Engineer: The site on our target, an X8 domain-containing protein, mixes acidic and polar side chains with hydrophobic patches across helices and loops. How can a nanobody cover the greasy parts while satisfying the polar groups it buries?

The target sequence is MAKSTSSLVFLFIFPLLLSCNNLGRNVKFAYGLEAQKSWCVAKPSSSDSTLENNIQYACSILGDCKMIQPGGSCFDPNNLLNHASVVMNQYYAFSGGNGWNCYFAGSGLIAVSDPSYDNCKYA

The starting nanobody is QVQLVETGGGLVQPGGSLKLSCAASGSISSISLMGWYRQAPGKQRELVATMWRLGFTDSEDSVKGRFTISRDNAKNTVYLQMNSLKPEDTAVYYCNALNLRGDADDYWGQGTQVTVSS

The predicted pose of the binder on its target:
């Protein structure tokens, strides 16, 4: 038994802090709970050749890029910037969503707002 | 402008094979993706197999292992080798070419009929 009321109060306060907010927030919480969902999109200034290379690289790793082809939910609008952003993000999410997964030779841009539109859902 | 002409369709028995060809002409150097779609009566057109300029391929699950897409860049031609054909493969097969550079555009052939029937 704790020797004093202070010890009992400390035990109750300490578990609440661990379970609710303070210690978990300071160390593990910042690691887990403050992780904000993010997406990878192509920088609008990227060249056509860079965007096409990004598409073909990401698709070769993903093994499936039918979503940016005719009939796919992300085909429209039919342009490089849109198609590259979709597959770069798919690669980013598939690879674990780390900053380096959005590098793409400096052409990737991290977004914190969901870039999904119509039937095109970014992973 | 790009023109696409499909050949190689026809009537074949179940288990048979056909090879489709799609010859591209015109401004083809910027084409990023070429391939095959099909449309059966009363169904929507669906992707069969496509090949990206750098060689990566996509295909519909039901044709994997049976259909092989290939390309001859010197002839500006993409091929679809169709093996182990089934009645459900009966459709009009369309060639598609996709240009993603500059003013992006997509091009379609006139289609070639494939009928798998005993």
């Amino acid at each position: 038994m704790a020797k004093s009321t202070s010890s009992l109060v400390f035990l109750f306060i300490f578990p609440l802090l661990l379970s609710c907010n303070n210690l978990g927030r300071n160390v593990k919480f910042a690691y887990g709970l403050e992780a904000q969902k993010s997406w990878c999109v192509a920088k609008p200034s990227s060249s056509d050749s860079t965007l096409e290379n990004n598409i073909q690289y990401a698709c070769s790793i993903l093994g499936d890029c039918k979503m940016i082809q005719p009939g796919g939910s992300c085909f429209d609008p039919n342009n490089l910037l849109n198609h590259a952003s979709v597959v770069m993000n798919q690669y980013y999410a598939f690879s674990g969503g780390n900053g380096w997964n959005c590098y793409f030779a400096g052409s990737g841009l991290i977004a914190v707002s969901d870039p999904s539109y119509d039937n095109c859902k970014y992973a | 402008q790009v023109q696409l002409v499909e050949t190689g369709g026809g009537l074949v028995q179940p288990g048979g094979s056909l090879k489709l060809s799609c010859a591209a002409s015109g401004s083809i150097s910027s084409i990023s993706l070429m391939g095959w779609y099909r449309q059966a009566p009363g169904k929507q057109r669906e992707l069969v197999a496509t090949m990206w300029r750098l060689g990566f391929t996509d295909s519909e699950d039901s044709v994997k292992g049976r259909f092989t897409i290939s390309r001859d860049n010197a002839k500006n031609t993409v091929y679809l080798q169709m093996n182990s054909l089934k009645p459900e493969d009966t459709a009009v097969y369309y060639c598609n070419a996709l240009n993603l550079r500059g003013d992006a555009d997509d091009y379609w052939g006139q289609g070639t009929q494939v009928t798998v029937s005993s």

Analyst: Every structure and binding effect here is computed, and none is measured. Numbering runs sequentially along each chain, without an antibody scheme. Mutations are always in the binder, and each round is compared with the parent sequence, the best design so far.

Engineer: Binder S32 in CDR1 hydrogen-bonds to target E52, and R53 in CDR2 forms a salt bridge with it. If we make S32K/R53Y, do we lose affinity?

Analyst: Yes, predicted affinity falls sharply, and no reliable binding arrangement emerges. Lysine apparently cannot make up for the lost pairings, though either mutation could be responsible.

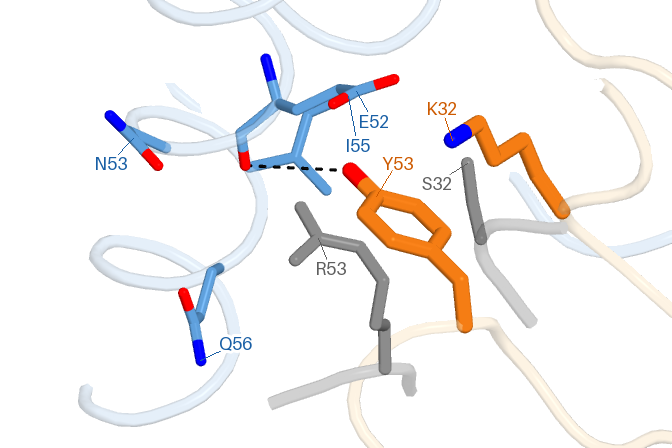
S32K/R53Y near target E52, N53, I55 and Q56, with old side chains gray, new ones orange and target residues blue. Only one of the repeated predictions is pictured each time, with dashes for its possible hydrogen bonds; the discussion ignores those that don't recur across predictions.

Engineer: Binder D58 in CDR2 hydrogen-bonds to target Q69 and the C65 backbone, touches K66, and sits near the like-charged D64. Any binding benefit from D58E?

Analyst: No predicted benefit, no harm. Glutamate keeps those hydrogen bonds and adds one to the target's K66 backbone, but binder S59 loses its bond to K66. The changes may cancel. We keep aspartate.

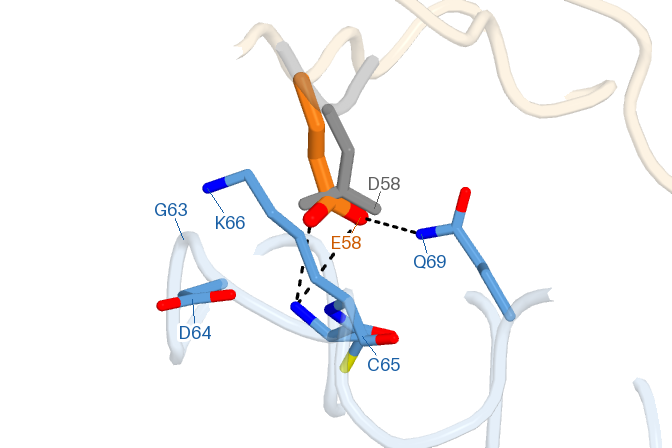
D58E beside target D64, C65, K66 and Q69.

Engineer: Nearby, binder F56 lies against target C59, S60 and G63. What would you expect from F56Y/D58N?

Analyst: Expect roughly unchanged binding. Tyrosine bonds to the target backbone from G63 to C65, while asparagine removes the charge repulsion but drops aspartate's hydrogen bonds. Binder Y37 also loses target P70. It looks like an even trade, and the parent sequence stays.

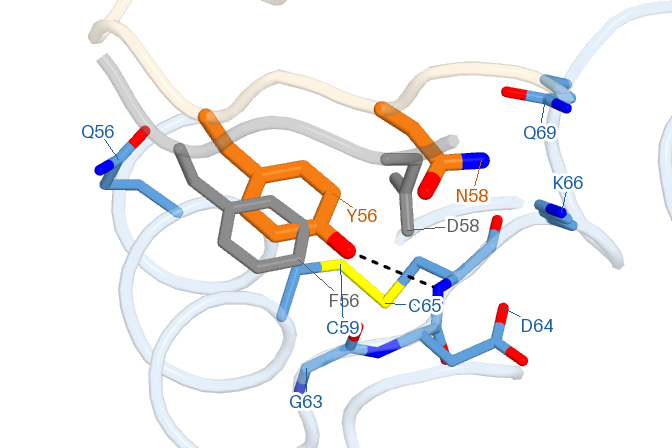
F56Y/D58N with target C59, G63, D64, C65, K66 and Q69.

Engineer: Binder L33 in CDR1 rests against target Q69. Imagine a version differing only by L33H. How would its affinity compare?

Analyst: Far lower, in the prediction, although histidine gains a hydrogen bond to Q69. That bond may not repay the cost of burying a polar ring in leucine's place.

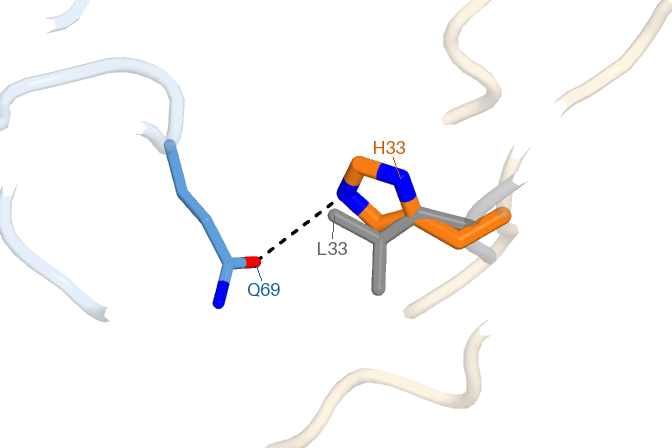
L33H beside target Q69.

Engineer: Binder R53 pairs with target E52, while L54 touches target Q56 and bonds to it through the backbone. Does R53M/L54Y cost affinity?

Analyst: Yes, predicted affinity falls. Methionine finds no lasting partner, and tyrosine touches Q56 without the hydrogen bond. Either loss could explain it.

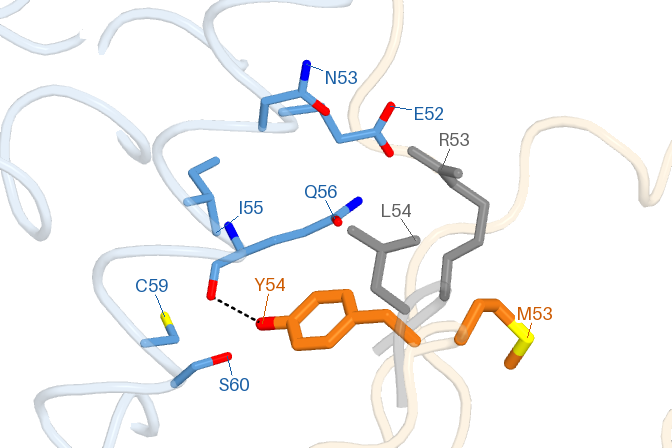
R53M/L54Y near target E52, N53 and Q56.

Engineer: Binder S32 hydrogen-bonds to target E52, and D105 in CDR3 only grazes target N78. Any benefit from S32T/D105R?

Analyst: Yes, a predicted benefit, and this becomes the parent sequence. Threonine trades the hydrogen bond for close contact with E52, while arginine still only grazes N78. Binder L54 gains target E52, and binder L98 gains target P70. Better packing or a more positive charge near an acidic site might help, but we cannot separate the mutations.

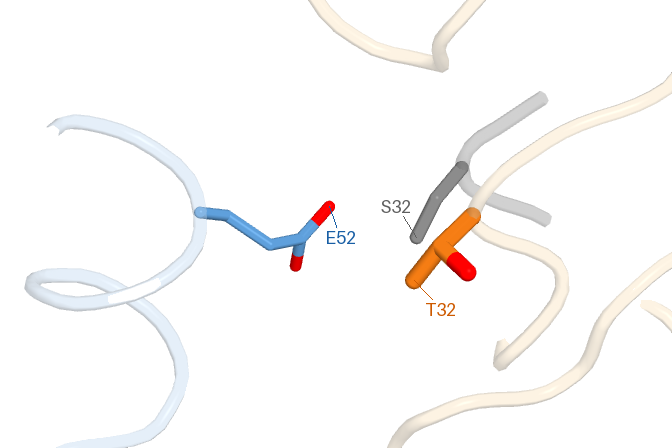
S32T beside target E52.

Engineer: Binder F56 covers target C59, S60 and G63, and its backbone now bonds to target Q56. What would you expect from F56W?

Analyst: Expect much weaker binding. Tryptophan covers the same patch, but the backbone bond disappears and binder L54 loses target E52 and N53. Tyrosine was tolerated in a pair, so the larger double ring may be displacing the loop.

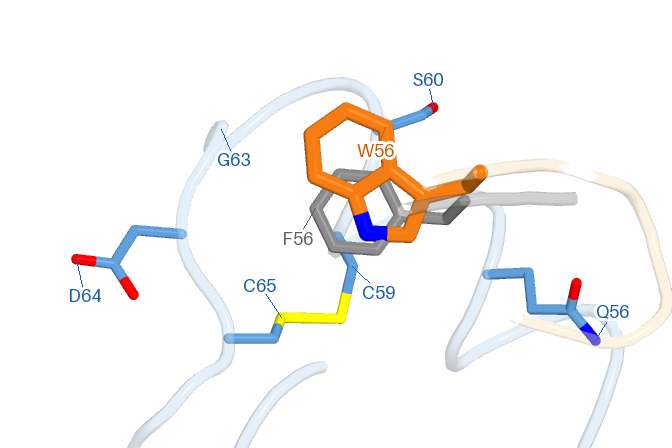
F56W against target Q56, C59, S60 and G63.

Engineer: Binder A104 in CDR3 now scarcely reaches target N78. How would a version with only A104G compare?

Analyst: It has higher predicted affinity and becomes the parent sequence. Glycine hardly touches N78 either, but binder L100 gains target N79, and binder R101 gains target S49. Glycine's backbone freedom plausibly lets CDR3 settle closer.

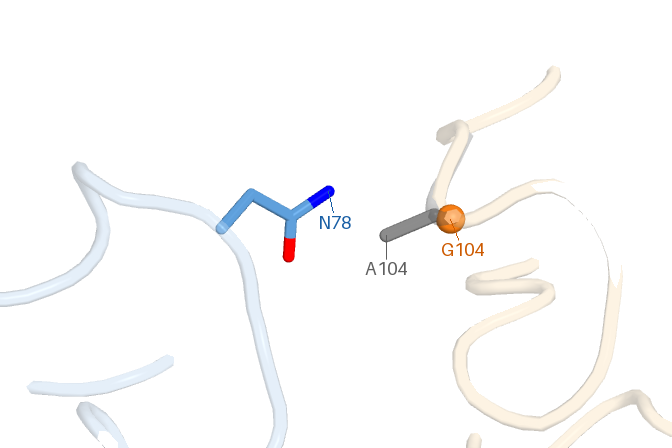
A104G near target N78.

Engineer: Binder D58 bonds to target C65 and Q69, and L98 in CDR3 covers target P70 and F75. If we make D58N/L98T, do we lose affinity?

Analyst: Yes, the prediction is weaker. Asparagine keeps the C65 backbone bond but loses the bond to Q69, and threonine touches F75 without reaching P70. Since D58N appeared in a neutral pair, I suspect the smaller, more polar threonine, though nothing isolates it.

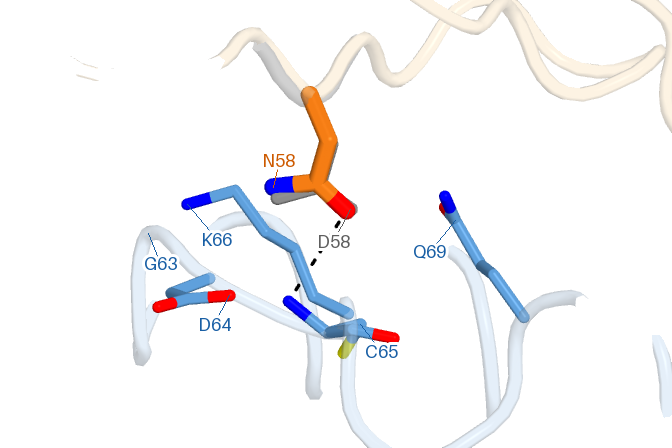
D58N with target D64, C65, K66 and Q69.

Engineer: Binder L33 touches target Q69. In CDR3, R101 lies along target D48 and S49 and forms a salt bridge with E52. Any benefit from L33F/R101Y?

Analyst: None. It's a large predicted liability. Phenylalanine touches target Q69 and P70, while tyrosine moves to target N79, L80 and H83. The binder shifts, and its Y37 loses target P70. Either ring may force that move.

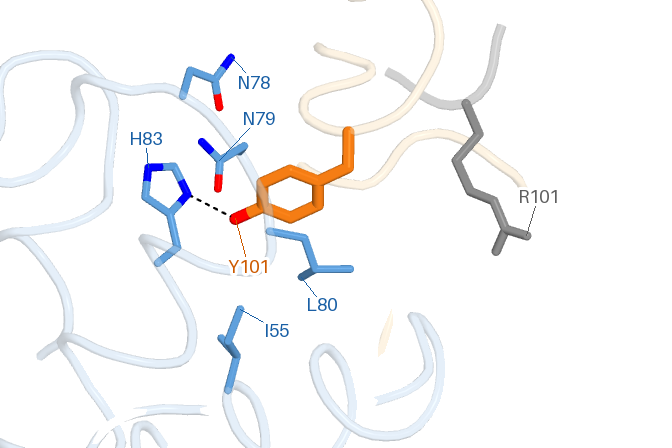
R101Y near target N79, L80 and H83, with the old binder laid onto the new pose.

Engineer: Binder L54 spans target E52, N53 and Q56. What would you expect from L54A?

Analyst: Expect weaker binding. Alanine touches Q56 and bonds to it through the backbone, but leaves E52 and N53, and binder F56 loses its own bond to Q56. A methyl group is probably too short to cover this stretch of helix.

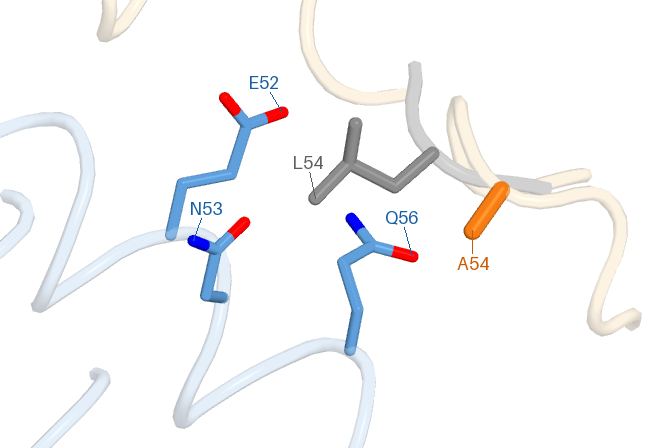
L54A beside target E52, N53 and Q56.

Engineer: Binder T32 sits against target E52. How would affinity compare with T32F alone?

Analyst: It is predicted to be far lower. The ring touches E52 and reaches target L80, but binder R101 loses target S49 and its salt bridge to E52. Bulk here seems to crowd CDR3, which would also fit the earlier lysine result.

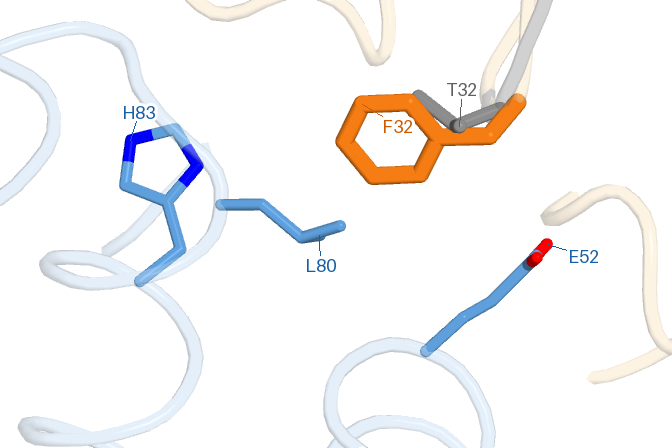
T32F near target E52, L80 and H83.

Engineer: Binder D58 bonds to target C65 and Q69, and the backbone of binder S59 bonds to target K66. Do we lose affinity with D58E/S59L?

Analyst: Yes, modelled affinity drops. Glutamate gains a salt bridge to K66 but loses Q69, and leucine only brushes K66. D58E alone was neutral in an earlier parent sequence, which points tentatively to S59L or the combination.

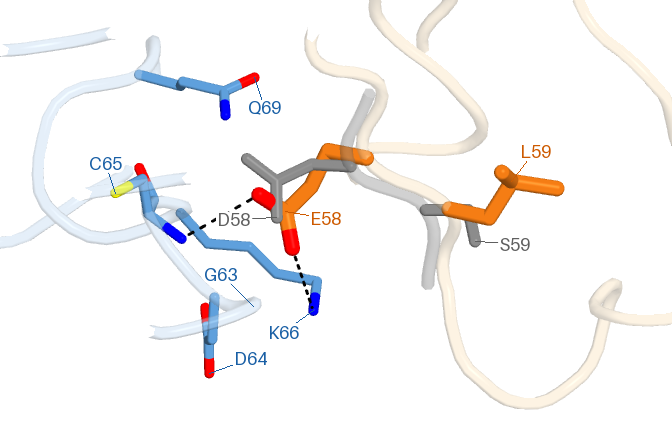
D58E/S59L with target D64, C65, K66 and Q69.

Engineer: Binder L54 covers target E52, N53 and Q56, while N96 in CDR3 skims target P70. Any benefit from L54W/N96V?

Analyst: None, it's a predicted liability. Tryptophan trades target N53 for I55, and valine still only skims P70. Binder T32 loses target E52, and binder F56 loses its bond to target Q56. The ring may disturb its neighbours, though valine could contribute.

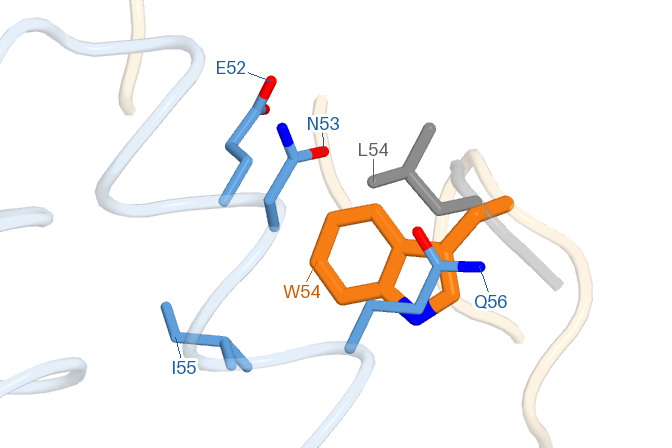
L54W against target E52, N53, I55 and Q56.

Engineer: With binder L54 on that same helix and L98 over target P70 and F75, what would you expect from L54F/L98I?

Analyst: Expect much weaker binding. Isoleucine keeps both partners, but phenylalanine leaves target E52 and N53 for I55, staying on Q56. Binder T32 and F56 suffer the same losses as with tryptophan, and binder W52 loses target Q69. That suggests a poorly fitting ring, without clearing isoleucine.

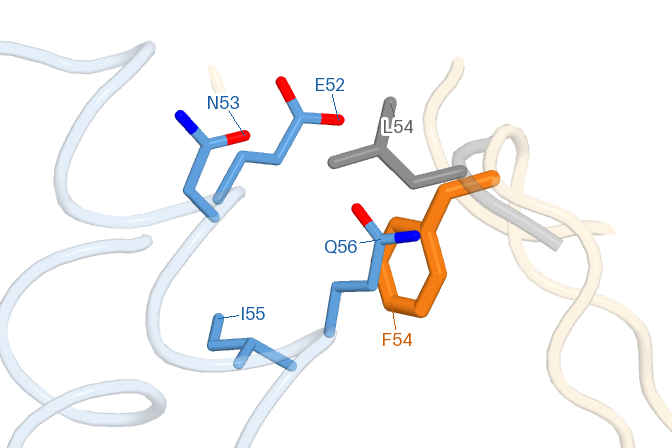
L54F against target E52, N53, I55 and Q56.

Engineer: Binder W52 in CDR2 contacts target I55, I68 and Q69. Binder R101 touches target D48 and S49 and pairs with E52. How would a W52F/R101M version compare?

Analyst: Its predicted affinity is higher, making it the parent sequence. Phenylalanine keeps tryptophan's partners, while methionine retains only D48. Binder D58 gains a salt bridge to target K66 and a bond to its backbone. The smaller ring may seat CDR2 better, but neither mutation can take the credit alone.

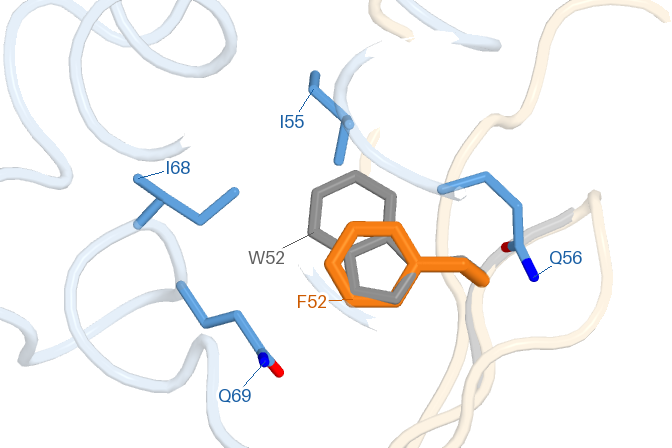
W52F with target I55, Q56, I68 and Q69.

Engineer: Binder D58 now holds target C65, K66 and Q69, still near D64, and binder S59 bonds to K66. If we make D58R/S59Q, do we lose affinity?

Analyst: Yes, predicted affinity falls. Arginine touches target D64 and bonds to the G63 backbone, abandoning aspartate's bonds, and glutamine has no stable contact. Binder F52 also loses target I55 and I68. Relieving the repulsion apparently cannot offset these losses.

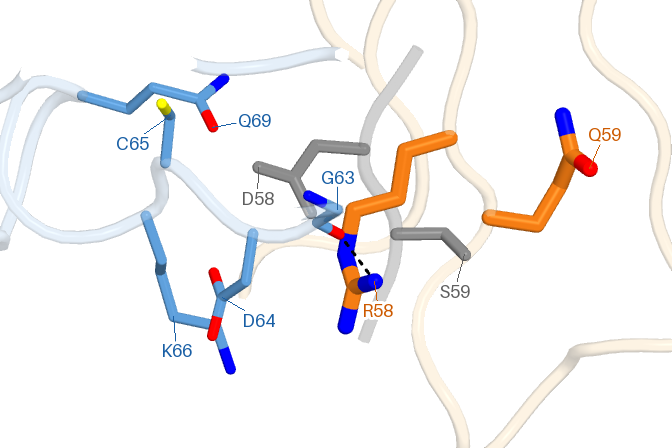
D58R/S59Q near target G63, D64, C65, K66 and Q69.

Engineer: Which design comes out best overall?

Analyst: The one carrying S32T/W52F/R101M/A104G/D105R. It has a confidently modelled interface and is predicted to bind far better than the start.

Its sequence is QVQLVETGGGLVQPGGSLKLSCAASGSISSITLMGWYRQAPGKQRELVATMFRLGFTDSEDSVKGRFTISRDNAKNTVYLQMNSLKPEDTAVYYCNALNLMGDGRDYWGQGTQVTVSS

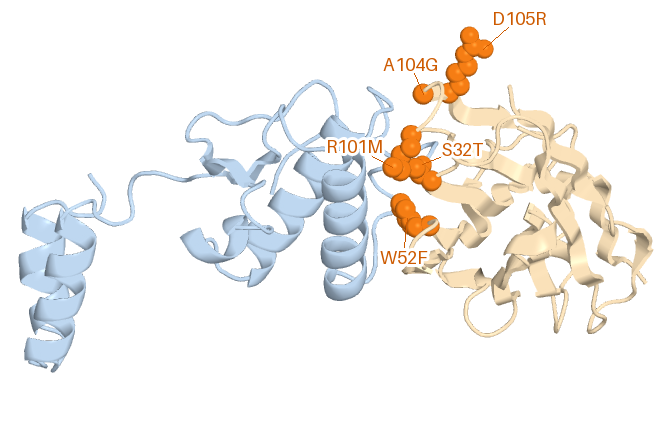
The final complex, with the target pale blue, the binder pale orange and side chains that differ from the start as orange spheres.

Engineer: What does this target want from a binder?

Analyst: The predictions favor a closely fitted CDR2: phenylalanine at binder 52 against target I55 and I68, arginine at 53 for target E52, leucine at 54 along the helix, and a single aromatic ring at 56 over target C59 and S60. Binder D58 and S59 supply polar bonds around target K66.

Around that core, they favor leucine at binder 33 against target Q69, a small residue at 32, and hydrophobic cover for target P70 and F75, provided by binder L98 with framework Y37 and W108. In CDR3, binder L100 meets target L80 and glycine suits 104. Binder M101 and R105 are supported only as members of pairs.

Avoid bulk at binder 32, tryptophan at 56 and alanine at 54. Be wary of rings at 33 and 54 and of replacing R53 or S59, though most of that evidence comes from paired mutations. Above all, the predictions favor side chains that fit without dislodging their neighbours, since a new hydrogen bond or salt bridge does not guarantee a gain.